User: A tryptophan sits on a strand in the binding site of my target, a Pseudomonas phage protein of the NinX family. I want to understand what makes a 65-residue minibinder suit this site.

Target: MGQKAVGIEELEGWWIDYVVGQQVCDRKPHILWAAGGAGIIHLKFQERNSEAVEFHPSTRWADGGPLLEQFNISLKCDGVSGWTASVEGGKSWSDFFPLRAAMLALIASKIEGDCYIPTYK

Starting binder: SEEAERQRKAQLLLKNAPEEVAEFASFFGLQSLPPEDVAELAVINVEQDEELAERFPRIKELIDQ

Predicted complex (target, then binder):
């Protein structure tokens, strides 16, 4: 599996969820690739009788909401740009969707350079 | 073809390491899928991900034959 370096501003779709998972989960997220290269991101929850659970904090409030509380992420509705998010002392990030803004702000608080995302080969 | 080779490897896994294919299914929550589909996903993903290759070493060994 290859890797690609991207800036935080280049993160899209499931890449956001993958990078968040790398920062906040005890284990790395694992990708389940389908034939033809479609990525499937989920967190592995491996206890004796547990199933793997999808992790989509940028689109699912059940996944992202706890992170807002855990990392004290502020959200503001801007009207024009949609939503702006920040972690205390960090750079603000704006997005049309509130959880995407929040997860980008979270990533920015944890990573000072490029993010590394997996590539299908 | 690549699809035919993938299917051949998947059948090899089902024949020689069915328990590890089931472990792969449990690891990703794929127990509702037919075993043949799980095996094809295992071929794809163990080839793509070195951490999965370490996690499922019998699958990796068979794929490399």
């Amino acid at each position: 599996m290859g890797q690609k370096a991207v800036g935080i501003e280049e993160l899209e779709g499931w890449w956001i969820d993958y990078v968040v998972g790398q920062q906040v989960c005890d284990r790395k997220p694992h990708i389940l690739w389908a034939a033809g290269g479609a990525g499937i991101i989920h967190l592995k929850f491996q206890e004796r009788n547990s199933e793997a659970v999808e992790f989509h904090p940028s689109t699912r409030w059940a996944d992202g909401g706890p992170l807002l509380e855990q990392f004290n992420i502020s959200l503001k509705c801007d009207g024009v740009s949609g939503w702006t998010a920040s972690v205390e002392g960090g750079k603000s990030w704006s997005d049309f969707f509130p959880l995407r803004a929040a997860m980008l702000a979270l990533i920015a608080s944890k990573i000072e350079g490029d993010c590394y995302i997996p590539t299908y080969k | 073809s690549e699809e035919a080779e993938r299917q051949r490897k998947a059948q090899l896994l089902l024949k020689n390491a069915p328990e590890e294919v089931a472990e792969f299914a449990s690891f990703f929550g794929l127990q509702s899928l037919p075993p043949e589909d799980v095996a094809e996903l295992a071929v794809i993903n163990v080839e793509q991900d070195e951490e999965l290759a370490e996690r499922f070493p019998r699958i990796k060994e068979l794929i490399d034959q």

Model: All structures and outcomes here come from computational prediction, with no experimental confirmation. In the starting complex, the binder's Phe24, Phe28, Leu30 and Leu41 gather around target Leu32, and its Phe27 rests on target His30 and Gln46. From binder helix 3, Ile44, Asn45 and Gln48 meet that tryptophan, Trp33.

User: What happens with arginine in place of the binder's Asn45?

Model: The mutant is a far poorer predicted binder, so the starting design remains the current lead. Asn45 lies against target Leu32 and Trp33 and hydrogen-bonds to the Trp33 backbone. With arginine, no reliable complex emerges. A short amide probably fits this close approach to the strand better than a long, charged chain.

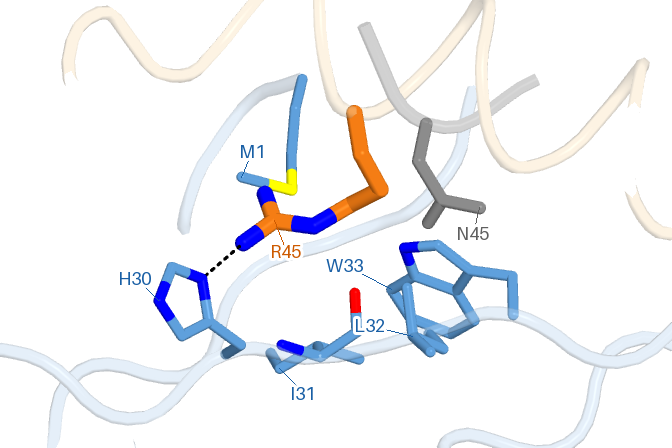
Arginine (orange) in place of Asn45 (gray), with target residues in blue, including Leu32 and Trp33. Each close-up shows one of several predicted models, with close polar atoms joined by dashes; the discussion ignores those that don't recur across predictions.

User: And glutamate in place of Arg55?

Model: This gives a better predicted binder and becomes the current lead. Position 55, in binder helix 4, makes no lasting contact with the target before or after, so contacts do not explain the gain. The charge reversal might act at a distance or within the binder.

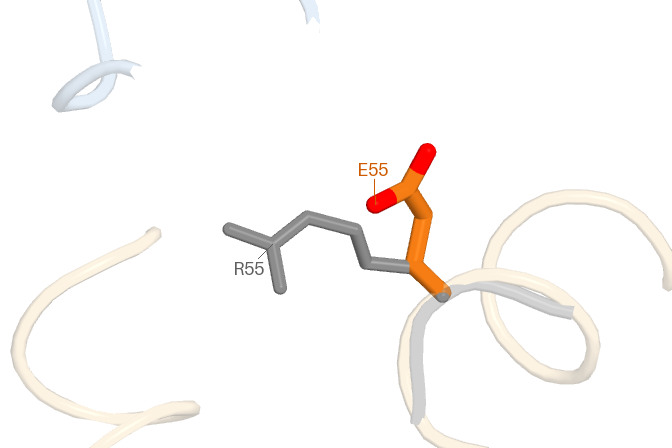
Glutamate in place of Arg55, with the old binder overlaid on the new pose and no target residue near enough to draw.

User: What about leucine in place of Phe28, tyrosine in place of Asn45 and phenylalanine in place of Gln48?

Model: Predicted binding is far poorer than for the current lead. Phe28, in helix 2, normally touches target His30, Leu32 and Lys44. Gln48 lies against target Trp33, Tyr120 and Lys121 and hydrogen-bonds to the Lys121 backbone. The mutant cannot be placed with confidence. Losing the amides at 45 and 48 is a plausible cause, though no replacement is isolated.

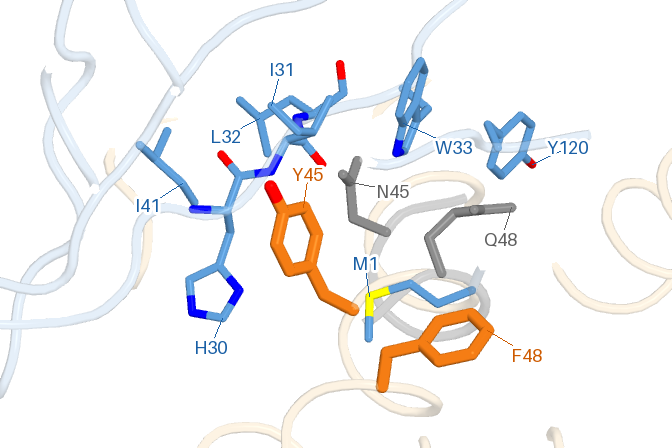
Tyrosine in place of Asn45 and phenylalanine in place of Gln48, near target Leu32, Trp33 and Tyr120.

User: Suppose it is glutamate in place of Phe28, phenylalanine in place of Asn45 and lysine in place of Gln48?

Model: That too is a much poorer predicted binder, with no dependable docking. It puts a charge where a ring covers target Leu32 and removes the amides that bond to the target backbone. Any of these could be responsible.

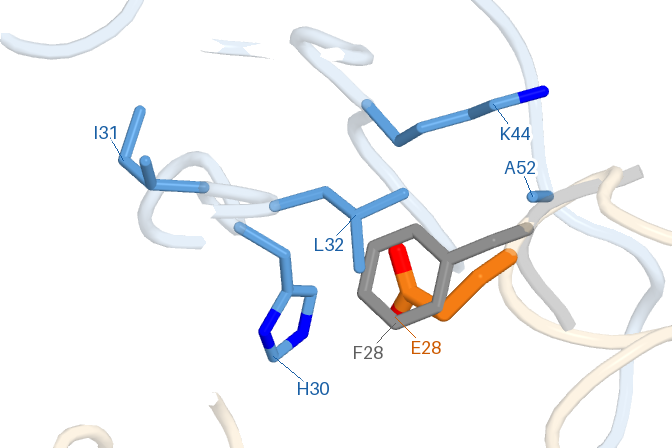
Glutamate in place of Phe28, overlaid on the earlier pose, near target His30, Leu32 and Lys44.

User: How about glutamine in place of Arg6, leucine in place of Phe27 and glutamate in place of Asp49?

Model: The result is a far poorer predicted binder whose position on the target is uncertain. In the current lead, Arg6 of helix 1 only grazes target Ala35, and loop residue Asp49 grazes target Met1 and His30. Phe27 has firmer contacts, with target His30 and Gln46, which makes its ring a suspect without proving the case.

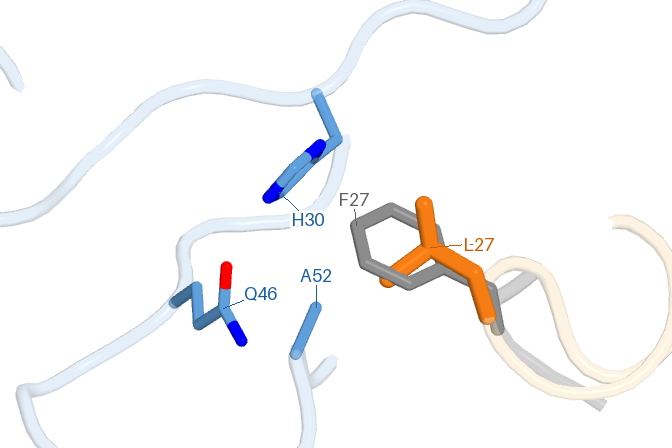
Leucine in place of Phe27, with target His30, Gln46 and Ala52.

User: What does phenylalanine in place of Leu41 do?

Model: Predicted binding is about the same, and the current lead keeps leucine. This helix 3 position trades contact with target Ile41 for Leu32, Trp33 and Ala34, and binder Phe28 reaches target His42. Meanwhile binder Phe27 leaves target Gln46, and hydrogen bonds to target Lys44 and Met1 disappear. The gains and losses may cancel.

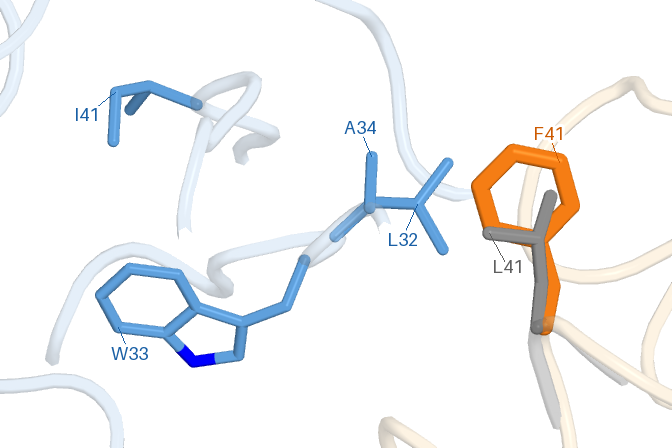
Phenylalanine in place of Leu41, with target Leu32, Trp33, Ala34 and Ile41.

User: And asparagine in place of Phe27, arginine in place of Leu41 and tryptophan in place of Glu47?

Model: Together they make a much poorer predicted binder. Asn27 forms a backbone hydrogen bond with target Ala52 but lacks the ring's contacts with His30 and Gln46. Arg41 shifts from target Ile41 to Ala34, and position 47 in helix 3 still has no steady partner. Binder Ile44 also loses target Tyr120. Lost nonpolar contact may outweigh the new interactions, but the blame cannot be divided.

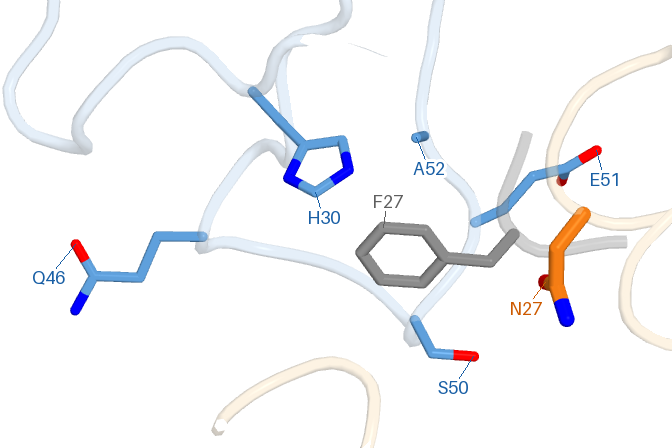
Asparagine in place of Phe27, near target His30, Gln46 and Ala52.

User: What of arginine in place of Gln11, glycine in place of Ser32 and asparagine in place of Gln48?

Model: This mutant is a far poorer predicted binder and finds no convincing fit. Neither Gln11 in helix 1 nor Ser32 in a loop holds the target in the current lead, whereas Gln48 bonds to the backbone of target Lys121. Asparagine is one carbon shorter and may not reach, although the other replacements could contribute.

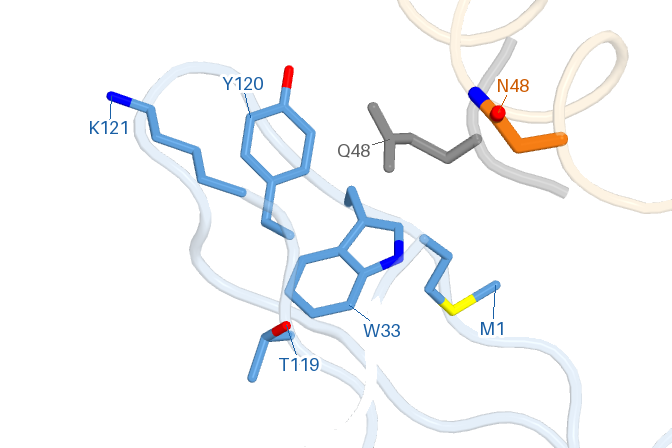
Asparagine in place of Gln48, near target Trp33, Tyr120 and Lys121.

User: How does isoleucine in place of Phe28 fare?

Model: It is a poorer predicted binder. Isoleucine keeps target Leu32 but loses His30 and Lys44, and the binder's Phe24 and Leu30 also come away from Leu32. Being hydrophobic seems insufficient here: a flat ring probably spans surface that a shorter, branched chain cannot.

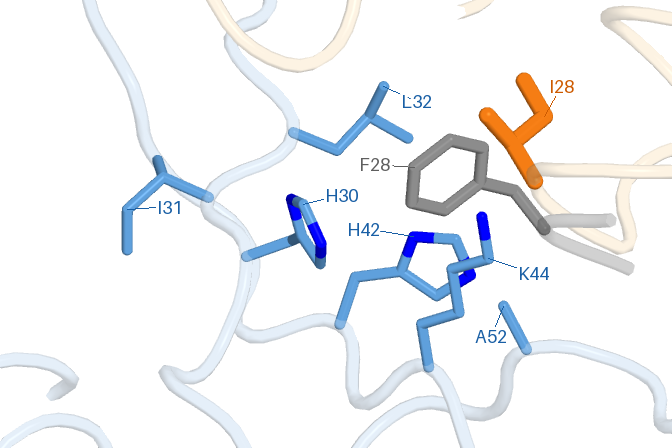
Isoleucine in place of Phe28, near target His30, Leu32, His42 and Lys44.

User: And glutamate in place of Phe24?

Model: Predicted binding is poorer. Phe24, in helix 2, rests on target Leu32, while glutamate makes no stable contact, and binder Phe27 loses target Gln46. A carboxylate is presumably a poor cover for a leucine side chain.

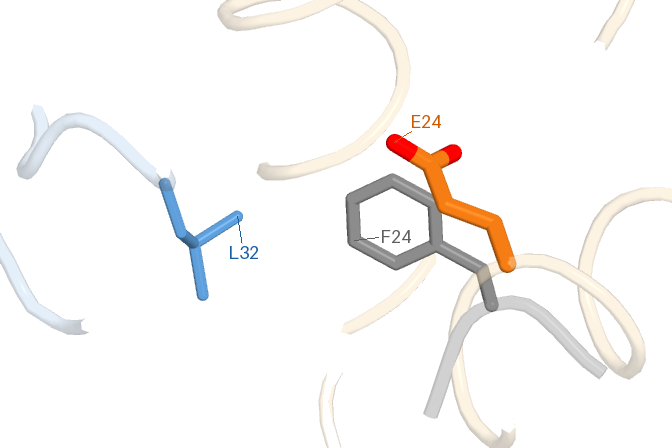
Glutamate in place of Phe24, with target Leu32.

User: What happens with arginine in place of Leu30?

Model: The mutant is a better predicted binder and becomes the current lead, carrying Glu55 along. Like leucine, this loop arginine leans on target Leu32, but it also hydrogen-bonds to His42 and forms a salt bridge with Glu54. Its hydrocarbon stem appears to do leucine's job while its charged tip reaches polar neighbors. Nearby contacts shift too: binder Phe27 trades target Gln46 for Lys44 and Ala52, and binder Phe28 gains target His42.

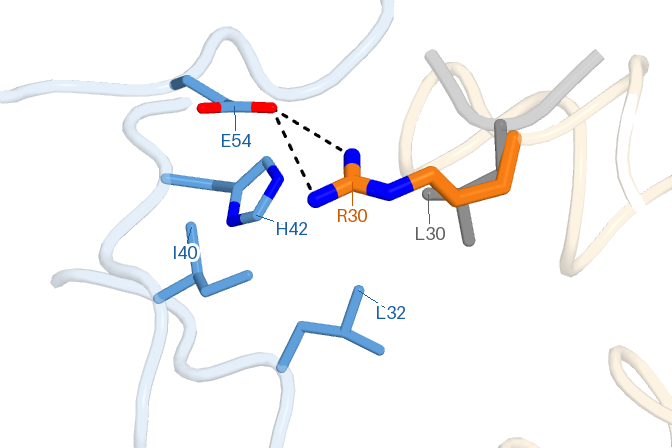
Arginine in place of Leu30, with target Leu32, Ile40, His42 and Glu54.

User: What about lysine in place of Phe27?

Model: That makes a far poorer predicted binder. The backbone bond to target Ala52 survives, but the ring's contacts with His30 and Lys44 go, and a positive charge lands near Lys44. A new hydrogen bond to the target Ser50 backbone does not compensate, nor do salt bridges from binder Glu51 and Glu55 to Lys44. Lost packing is the likely cost, perhaps worsened by repulsion.

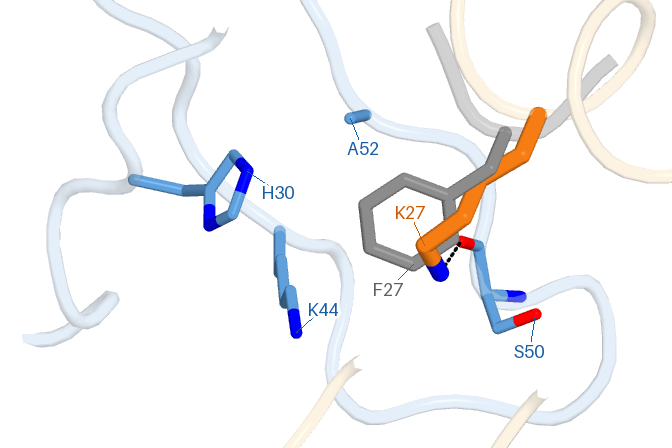
Lysine in place of Phe27, with target His30, Lys44, Ser50 and Ala52.

User: Suppose lysine in place of Phe27 comes with isoleucine in place of Val21 and tyrosine in place of Leu41?

Model: This is a poorer predicted binder than the current lead. Lys27 again gives up the ring's contacts and sits near target Lys44. Tyr41 settles on target Leu32, Trp33 and Ala34, where leucine only brushes the strand, and position 21 in helix 2 remains without a steady contact. The drop is smaller than with lysine alone, possibly through tyrosine's packing, though its effect is not separated from that of Ile21.

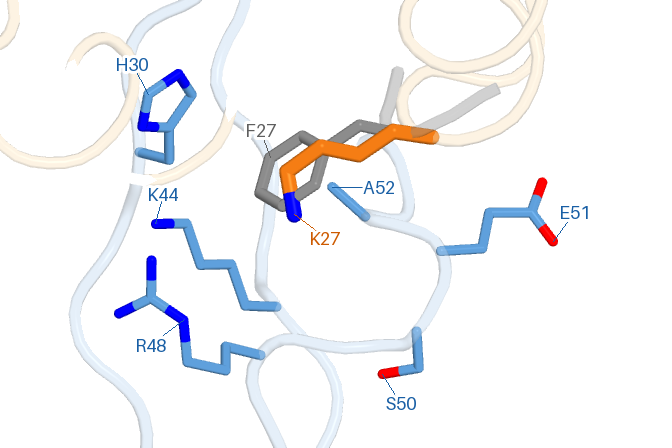
Lysine in place of Phe27, near target His30, Lys44, Arg48 and Ala52.

User: And lysine in place of Ser26, glycine in place of Ser32 and methionine in place of Leu52?

Model: A better predicted binder results, and all three pass into the current lead. The contacts explain little. Position 26 in helix 2 skims target Glu51 before and after, loop position 32 has no steady partner, and position 52 in helix 4 moves its faint contact from target Ile31 to His30. Binder Asp49 gains contact with target Met1. Attraction between Lys26 and target Glu51 is conceivable, but no single replacement can be credited.

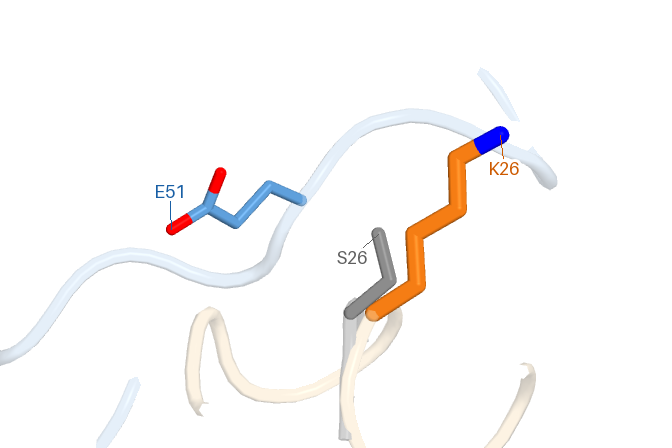
Lysine in place of Ser26, with target Glu51.

User: In this background, what does lysine in place of Phe27 do?

Model: It gives a poorer predicted binder, so phenylalanine stays. Lys27 bonds to the backbone of target Ser50 and Ala52 but does not cover His30 or Lys44, and binder Arg30 loses its hold on target Leu32 and His42. No close pairing of like charges appears this time, which suggests that the missing ring is the common problem.

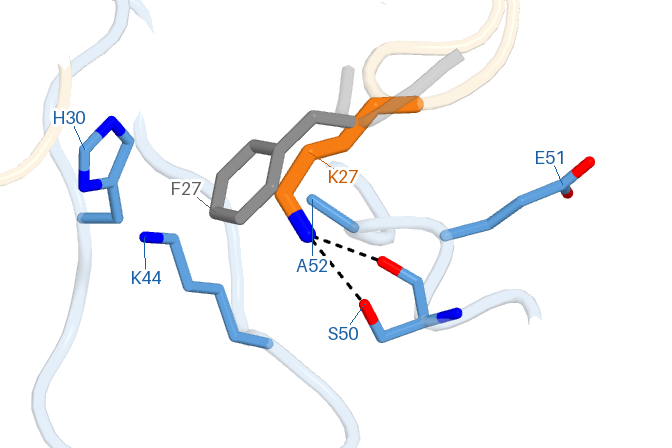
Lysine in place of Phe27, with target His30, Lys44, Ser50, Glu51 and Ala52.

User: How about leucine in place of Gly29?

Model: Predicted binding is far poorer, with no trustworthy arrangement of the complex. Gly29 only brushes target Glu51, so lost contact hardly explains it. In the loop after helix 2, glycine may allow a backbone turn or a tight fit that leucine cannot.

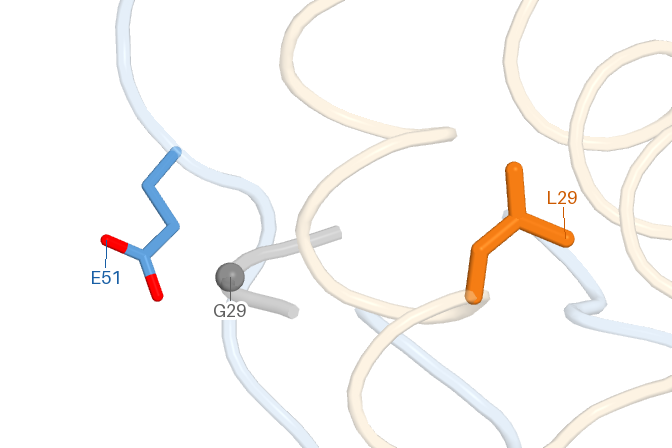
Leucine in place of Gly29, overlaid on the earlier pose, with target Glu51.

User: Which design comes out best overall?

Model: It is the one carrying Lys26, Arg30, Gly32, Met52 and Glu55, a far better predicted binder than the start, with a confidently modelled interface.

Its sequence: SEEAERQRKAQLLLKNAPEEVAEFAKFFGRQGLPPEDVAELAVINVEQDEEMAEEFPRIKELIDQ

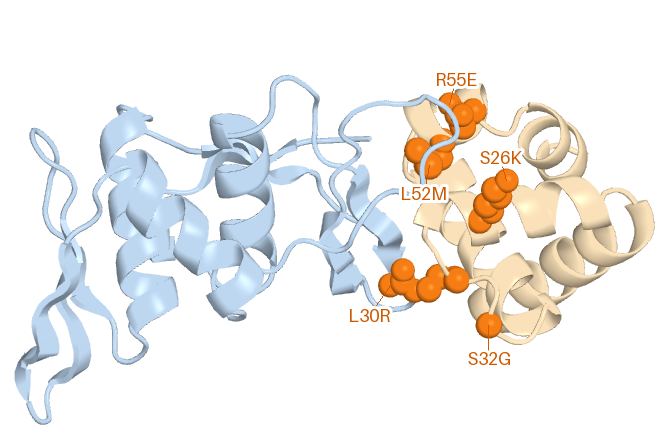
The whole final complex, with the target pale blue, the binder pale orange and side chains that differ from the start as orange spheres.

User: So what does this target want from a binder?

Model: The predictions favor aromatic cover over target His30 and Leu32, supplied by binder Phe24, Phe27 and Phe28. Beside it they favor arginine at binder position 30, which touches target Leu32 while reaching His42 and Glu54.

Around target Trp33, they favor keeping the binder amides Asn45 and Gln48, which bond to the target backbone, though Gln48 is only ever changed alongside other residues. Nonpolar Ile44 shares that patch. At the rim, binder Asp49 and Glu50 meet target Met1, and binder Glu51 pairs with target Lys28, but none of these positions is probed alone.

The predictions argue against glutamate at binder position 24, losing the ring at 27 or 28, bulky residues at 45 and leucine at 29. Position 41 tolerates phenylalanine without gain. Added polar contacts appear to help when the existing packing is kept, and fail to compensate when a ring is given up for them.